Biochemist: The target is the HTH-type transcriptional repressor YtrA from Planctomycetaceae: MQRDSLQFQVSPTSGIPIYRQIMDQVRALIAGGKAQPGDVLPSVRQMAADLGVNMMTVSKAYAKLEAEQVVERARGKGMVIAAALPSGSIGQRQDEIRPHLEPGVVRGRQLGLSDGQILDVVKELLRDTNHE

The starting binder is this nanobody: QVQLVESGGGSVQAGGSLRLSCAASGVISSINTMGWFRQAPGKQREFVAAILWDEGKTYYADSVKGRFTITRDNAKNTMYLQMDSLKPEDTAVYYCNAYTGPIGPGRKDYWGQGTQVTVSS

Computed backbone of the complex, before any changes:
């Protein structure tokens, strides 16, 4: 297990709020097996300092993860991973990928692609990801 | 430095019980969480259970919930995994694990050498 590769990052994008980027990265660590139940997240202050973002943004991400039971409070530790994964309803997980997919759908339509042609691209991407 | 030593593995019939132990030594005051993972032949290592060292709060994989119980003895710096109602699917090498900090570049992970558990039908 690679301890030193566990870093959080955010990037400025107009389509994905920073708090959602934080939530996505927590879920990705769990899905990838790099975070497990009982693992401790950085404090709100430490995470905000590490990412160069407002503490309220981090607090919002952690609160939403807690509401989804992905994380929970532990006395003296702050927030800890509560779920092995995947977490959240199918609808919640679909909402997470929506802002990632929407720009591609919009651009595909601007290029005159049909619904089926756009779906073919998504299917191809899914096949490629499975071979990794 | 933290050293972890597992013991208690062995062979049992389905429905039987085993108790694994993991003794921690070294700079154990830095441990936040200890846990158990397992790896069956030809499969990826999977999470089994974890315990927050100071608070004693426990977490379990769904596949073992209700059958396995993780506990700790702070005086002996030892974690235990009581495994009841064992199934052939529980056959694996079980690894003790400890983490020293929050998720991030400063966290240190320690692993034991593993102990074999074999459950025959």
């Amino acid at each position: 297990m690679q301890r030193d590769s566990l870093q959080f990052q955010v990037s400025p994008t107009s389509g994905i709020p920073i708090y959602r980027q934080i939530m996505d990265q927590v879920r990705a660590l769990i899905a990838g097996g790099k975070a497990q139940p009982g693992d401790v997240l950085p404090s709100v202050r430490q995470m905000a300092a590490d990412l160069g973002v407002n503490m309220m943004t981090v607090s919002k991400a952690y609160a939403k993860l807690e509401a989804e039971q992905v994380v929970e409070r532990a006395r003296g530790k702050g927030m800890v991973i509560a779920a092995a994964l995947p977490s959240g309803s199918i609808g919640q997980r679909q909402d997470e990928i929506r802002p990632h997919l929407e720009p591609g759908v919009v651009r595909g339509r601007q290029l005159g692609l049909s619904d089926g042609q756009i779906l073919d691209v998504v299917k191809e991407l899914l096949r490629d990801t499975n071979h990794e | 430095q933290v050293q972890l030593v597992e013991s208690g593995g062995g062979s049992v019939q389905a429905g039987g019980s085993l108790r694994l132990s993991c003794a921690a030594s070294g700079v154990i005051s830095s441990i936040n969480t200890m846990g158990w993972f397992r790896q069956a032949p030809g499969k990826q290592r999977e999470f089994v259970a974890a315990i927050l060292w100071d608070e004693g709060k426990t977490y379990y994989a769904d596949s073992v919930k209700g059958r396995f119980t993780i506990t700790r003895d702070n005086a002996k710096n030892t974690m235990y995994l009581q495994m009841d109602s064992l199934k052939p699917e529980d056959t694996a090498v079980y690894y003790c694990n400890a983490y020293t900090g929050p998720i991030g570049p400063g966290r240190k992970d320690y692993w034991g050498q593993g102990t074999q558990v074999t459950v025959s039908s």

Structural biologist: All the structures and binding effects we discuss are computed predictions, not laboratory measurements.

Biochemist: Numbering each chain sequentially, binder Y99 rests against target D39, and binder G104 shares a backbone hydrogen bond with target L6. Would Y99L+G104D, both in CDR3, make a stronger or weaker candidate?

Structural biologist: Far weaker, the predictions suggest. No reliable binding arrangement emerges. Losing the aromatic ring or the flexible glycine could be responsible.

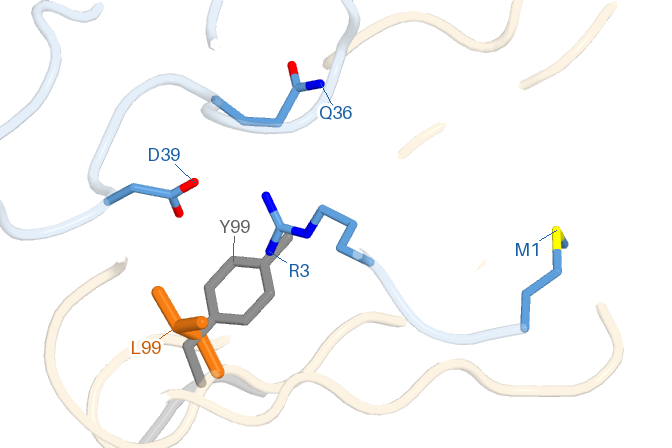
Y99L near target R3, Q36 and D39, with the old side chain gray, the new one orange and target residues blue. Each close-up shows one of several predicted models, with close polar atoms joined by dashes; the description keeps to bonds found in a majority of the models.

Biochemist: Binder Y59, in CDR2, touches target P37, G38 and A82 and hydrogen-bonds to E72. Is Y59T+G104R, which also replaces that glycine, expected to increase affinity?

Structural biologist: No; a large decrease is expected. The binder cannot be placed with confidence. Threonine may cover too little of the patch, although the glycine edit could also contribute.

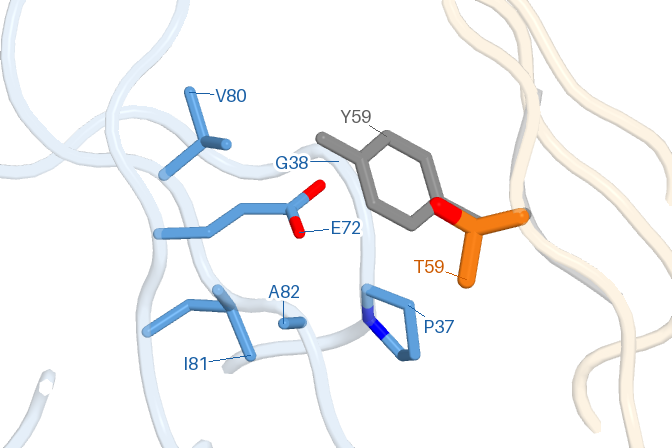
Y59T, overlaid on the earlier pose, near target P37, G38, E72 and A82.

Biochemist: Y59R+Y99H replaces both tyrosines, which lie along target P37 to D39. Does it damage the interface?

Structural biologist: Yes, predicted binding suffers badly. There is no dependable pose to interpret, but charged arginine may suit the largely nonpolar patch around target P37 poorly.

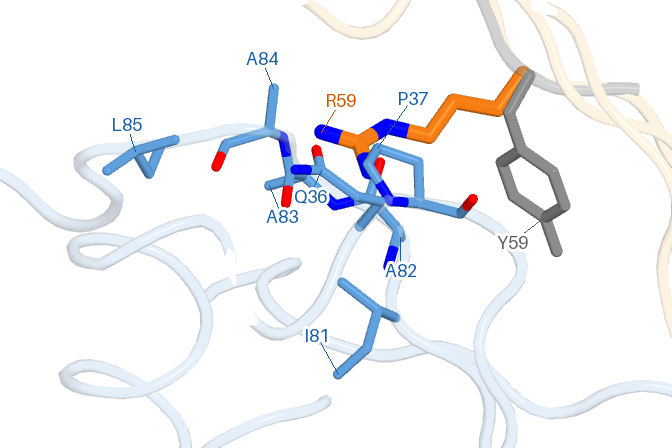
Y59R, overlaid on the earlier pose, near target Q36, P37 and A82.

Biochemist: At those same tyrosines, would Y59W+Y99R make a stronger or weaker candidate?

Structural biologist: Stronger, as modelled, and it becomes the current lead. Binder W59 keeps the tyrosine's contacts and adds target V80. Binder R99 forms a salt bridge with target D39 and a hydrogen bond to the P37 backbone. Broader nonpolar coverage and charge pairing may both help, despite some packing lost at binder F47 and L52.

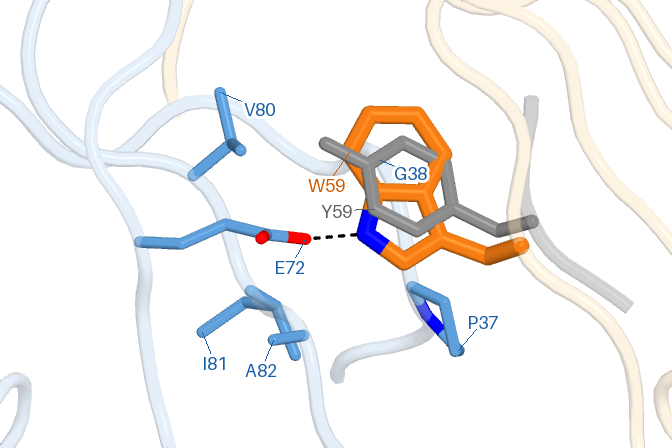
Y59W near target P37, G38, E72, V80 and A82.

Biochemist: Binder W59 still hydrogen-bonds to target E72, while P105 in CDR3 only grazes target R3. Is W59F+P105Q expected to increase affinity?

Structural biologist: Yes, an increase is expected, and both edits carry forward. Binder F59 loses target E72 but keeps P37, G38, V80 and A82, suggesting that ring packing matters more than the hydrogen bond. Binder Q105 meets target P42 and Q46 and hydrogen-bonds to D50. Either edit could supply the gain.

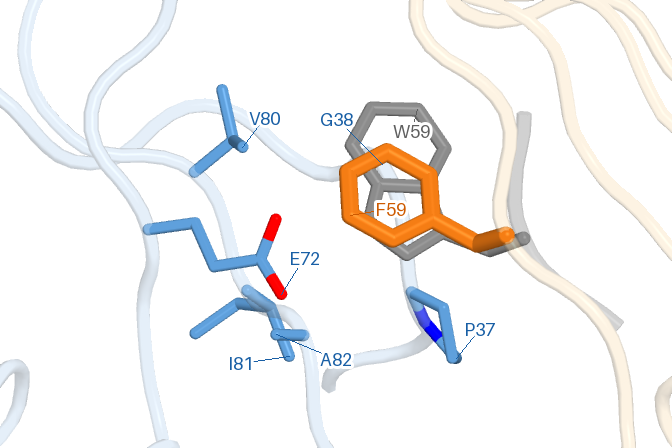
W59F near target P37, G38, E72, V80 and A82.

Biochemist: In CDR3, R107 forms a salt bridge with target D39 and hydrogen bonds with D4 and the K34 backbone. Binder K108 just brushes target Q2. Can you tell me whether R107K+K108R damages the interface?

Structural biologist: No, it is predicted to benefit binding, and this becomes the current lead. Binder K107 loses target K34, but keeps the D39 and D4 bonds and adds packing against D4. Binder R108 lies against target R3. The extra packing may help, but those arginines share a charge, so the contacts don't fully explain the gain.

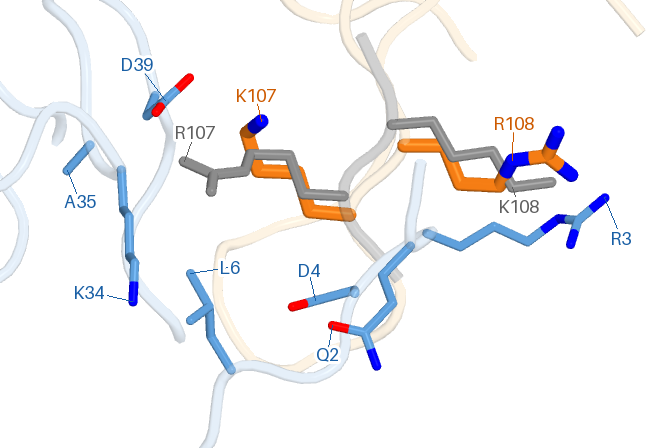
R107K+K108R near target R3, D4, K34 and D39.

Biochemist: L52, in CDR2, touches target G38, K77 and V80, and binder Q105 reaches target P42, Q46 and D50. Would L52I+Q105P be stronger or weaker?

Structural biologist: Neither; it is predicted to be about equivalent, so the current lead stays. Isoleucine keeps leucine's partners, while proline touches target Q7 instead. The glutamine's hydrogen bond therefore looks dispensable.

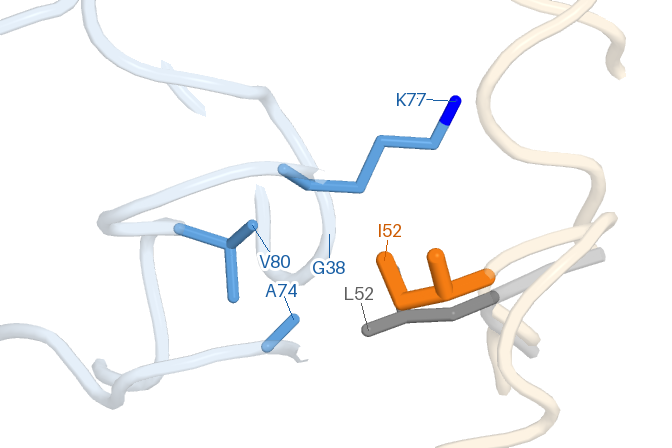
L52I near target G38, A74, K77 and V80.

Biochemist: Binder D54, in CDR2, pairs with target K77, as binder K107 does with target D39. Is D54E+K107G expected to increase affinity?

Structural biologist: No; a decrease is expected. Binder E54 finds no stable partner, and G107 only skims the target's N-terminus. Losing both salt bridges probably costs more than is recovered when binder E55 takes over target K77.

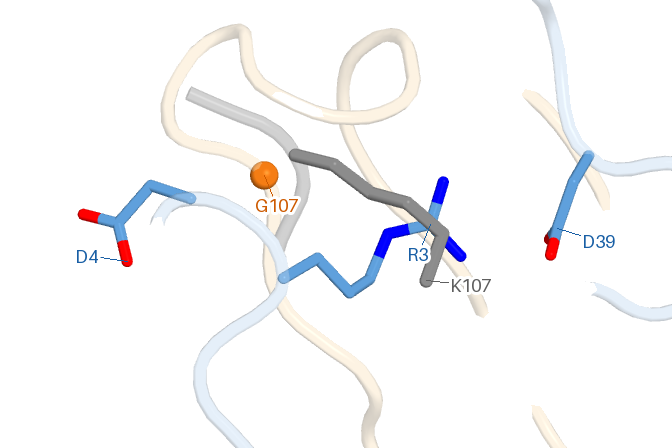
K107G near target R3, D4 and D39.

Biochemist: Binder E55, in CDR2, touches target A74 and hydrogen-bonds to the R75 backbone. Does L52I+E55D, which also changes the leucine against target V80, damage the interface?

Structural biologist: No, predicted binding holds about level, and the current lead is unchanged. Binder D55 keeps the hydrogen bond, and I52 keeps its neighbors while adding target A74. These conservative edits seem to preserve the relevant chemistry.

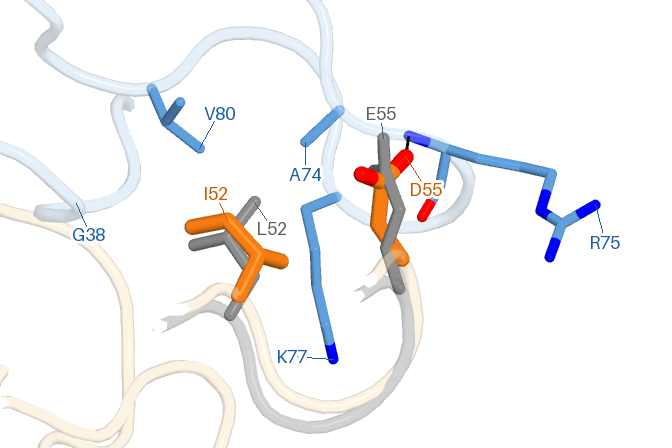
L52I+E55D near target G38, A74, R75 and V80.

Biochemist: Binder L52 sits against target G38, and binder R108 beside the like-charged target R3. Would L52W+R108D be a stronger or weaker candidate?

Structural biologist: Much weaker, by prediction. Binder D108 does form a salt bridge with target R3, and binder W52 hydrogen-bonds to the target's G38 backbone. However, the pose shifts, and T33 in CDR1 loses its packing and hydrogen bond with that glycine. The bulky tryptophan may displace the binder, so attractive new contacts need not improve the whole interface.

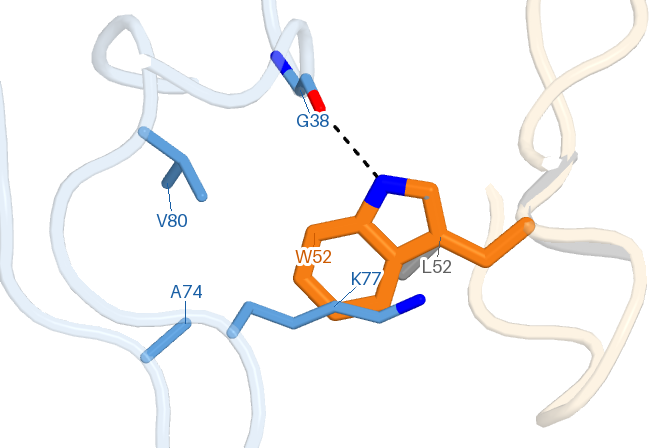
L52W, with the old binder overlaid on the new pose, near target G38, A74, K77 and V80.

Biochemist: In the current lead, the backbone of G104 hydrogen-bonds to target D4, and binder Q105 bonds to target D50. Is G104K+Q105H expected to increase affinity?

Structural biologist: No; it is expected to fall. Histidine keeps the glutamine's contacts, while lysine trades the target D4 bond for a salt bridge with D50. Perhaps the loop needs glycine's backbone freedom, which would fit the earlier aspartate and arginine variants, though none isolates that position.

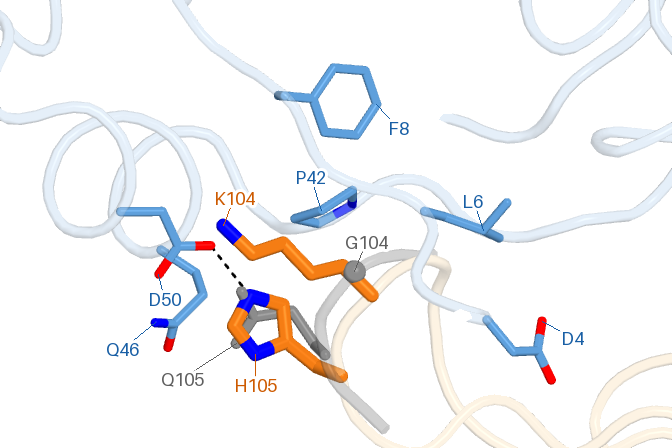
G104K+Q105H near target D4, P42, Q46 and D50.

Biochemist: Binder E55 contacts target A74 and R75, while binder R99 holds target P37 and D39. Could you tell me whether E55S+R99Y harms the interface?

Structural biologist: Yes, modelled binding suffers severely, with no trustworthy pose. Losing the arginine's salt bridge is a plausible cause. Still, the starting binder docks with tyrosine there, so the serine or the accumulated edits may matter too.

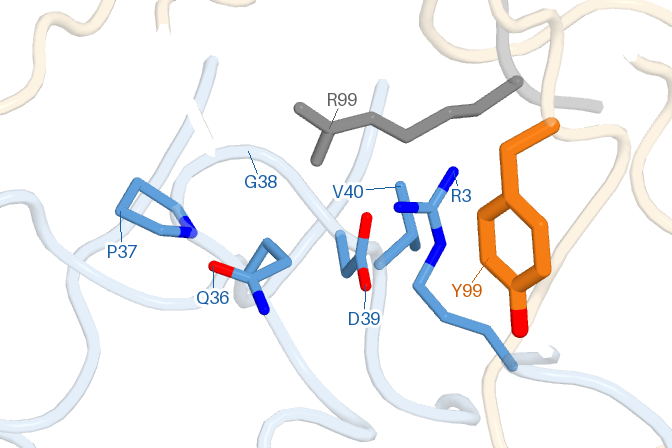
R99Y near target Q36, P37, G38 and D39.

Biochemist: I103, in CDR3, nestles against target F8, D39 and I81 and pairs backbones with V40. Would R99H+I103H, which also replaces the arginine at target D39, be stronger or weaker?

Structural biologist: Far weaker, the predictions indicate, and the binder's placement is uncertain. Histidine is probably too polar for the isoleucine's site, and too short and weakly charged to replace arginine. Their effects cannot be separated here.

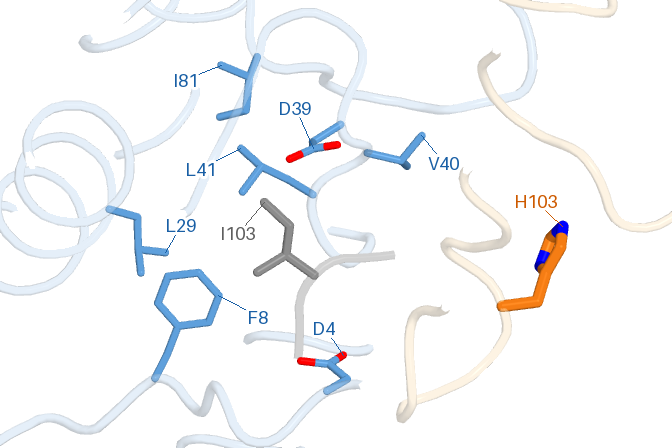
I103H, overlaid on the earlier pose, near target F8, D39, V40 and I81.

Biochemist: Binder Q105 bonds to target D50, and binder K107 engages target D4 and D39. Is Q105L+K107N expected to raise affinity?

Structural biologist: No; a decrease is expected. Leucine still touches target P42 and Q46 but loses D50, and asparagine has only a backbone bond to D4. Since proline seems tolerated at binder position 105, the lost salt bridge is the likelier cause.

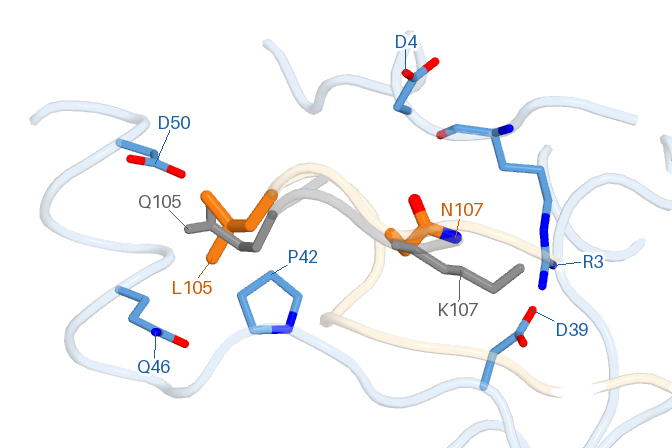
Q105L+K107N near target D4, D39, P42, Q46 and D50.

Biochemist: Binder T33 hydrogen-bonds to the target's G38 backbone, between the P37 and D39 held by binder R99. Does T33R+R99G damage the interface?

Structural biologist: Yes, a large loss of binding is predicted, and no convincing complex forms. Arginine may crowd the threonine's close fit, while glycine has no side chain to pair with target D39.

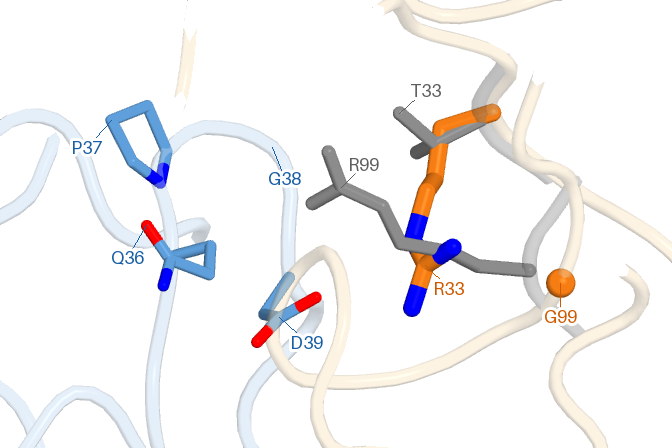
T33R+R99G, overlaid on the earlier pose, near target Q36, P37, G38 and D39.

Biochemist: Which design comes out best overall?

Structural biologist: The one carrying Y59F+Y99R+P105Q+R107K+K108R. It is predicted to be far better than the start, with a confidently modelled interface: QVQLVESGGGSVQAGGSLRLSCAASGVISSINTMGWFRQAPGKQREFVAAILWDEGKTFYADSVKGRFTITRDNAKNTMYLQMDSLKPEDTAVYYCNARTGPIGQGKRDYWGQGTQVTVSS

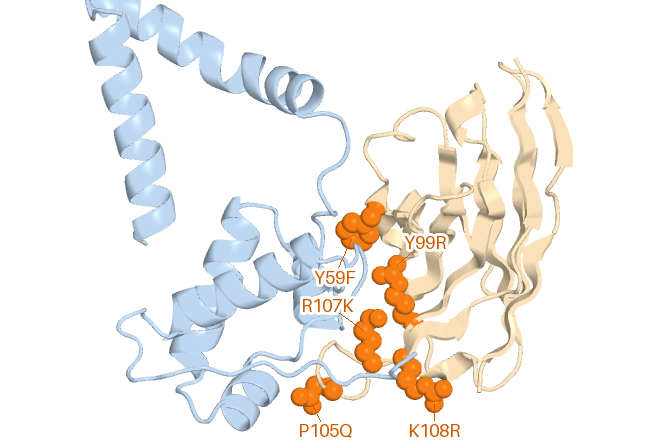
The whole final complex, with the target pale blue, the binder pale orange and side chains that differ from the start as orange spheres.

Biochemist: What does this target want from a binder?

Structural biologist: The predictions favor a close grip on the target loop from P37 to V40. Its D39 pairs with positive side chains at binder positions 99 and 107, here arginine and lysine, and its G38 backbone takes a hydrogen bond from the binder's small T33.

Around that core, the favored binder has an aromatic ring at 59, leucine or isoleucine at 52, hydrophobic isoleucine at 103 and glycine at 104. Binder D54 and K57 complement target K77 and E72. Binder position 55 appears to accept either acid, and 105 either glutamine or proline.

Because the edits come in pairs, these individual preferences remain inferences. The predictions argue against adding bulk at binder positions 33 or 52, losing the ring at 59, making 103 polar, replacing G104, or removing the positive charge at 99 or 107.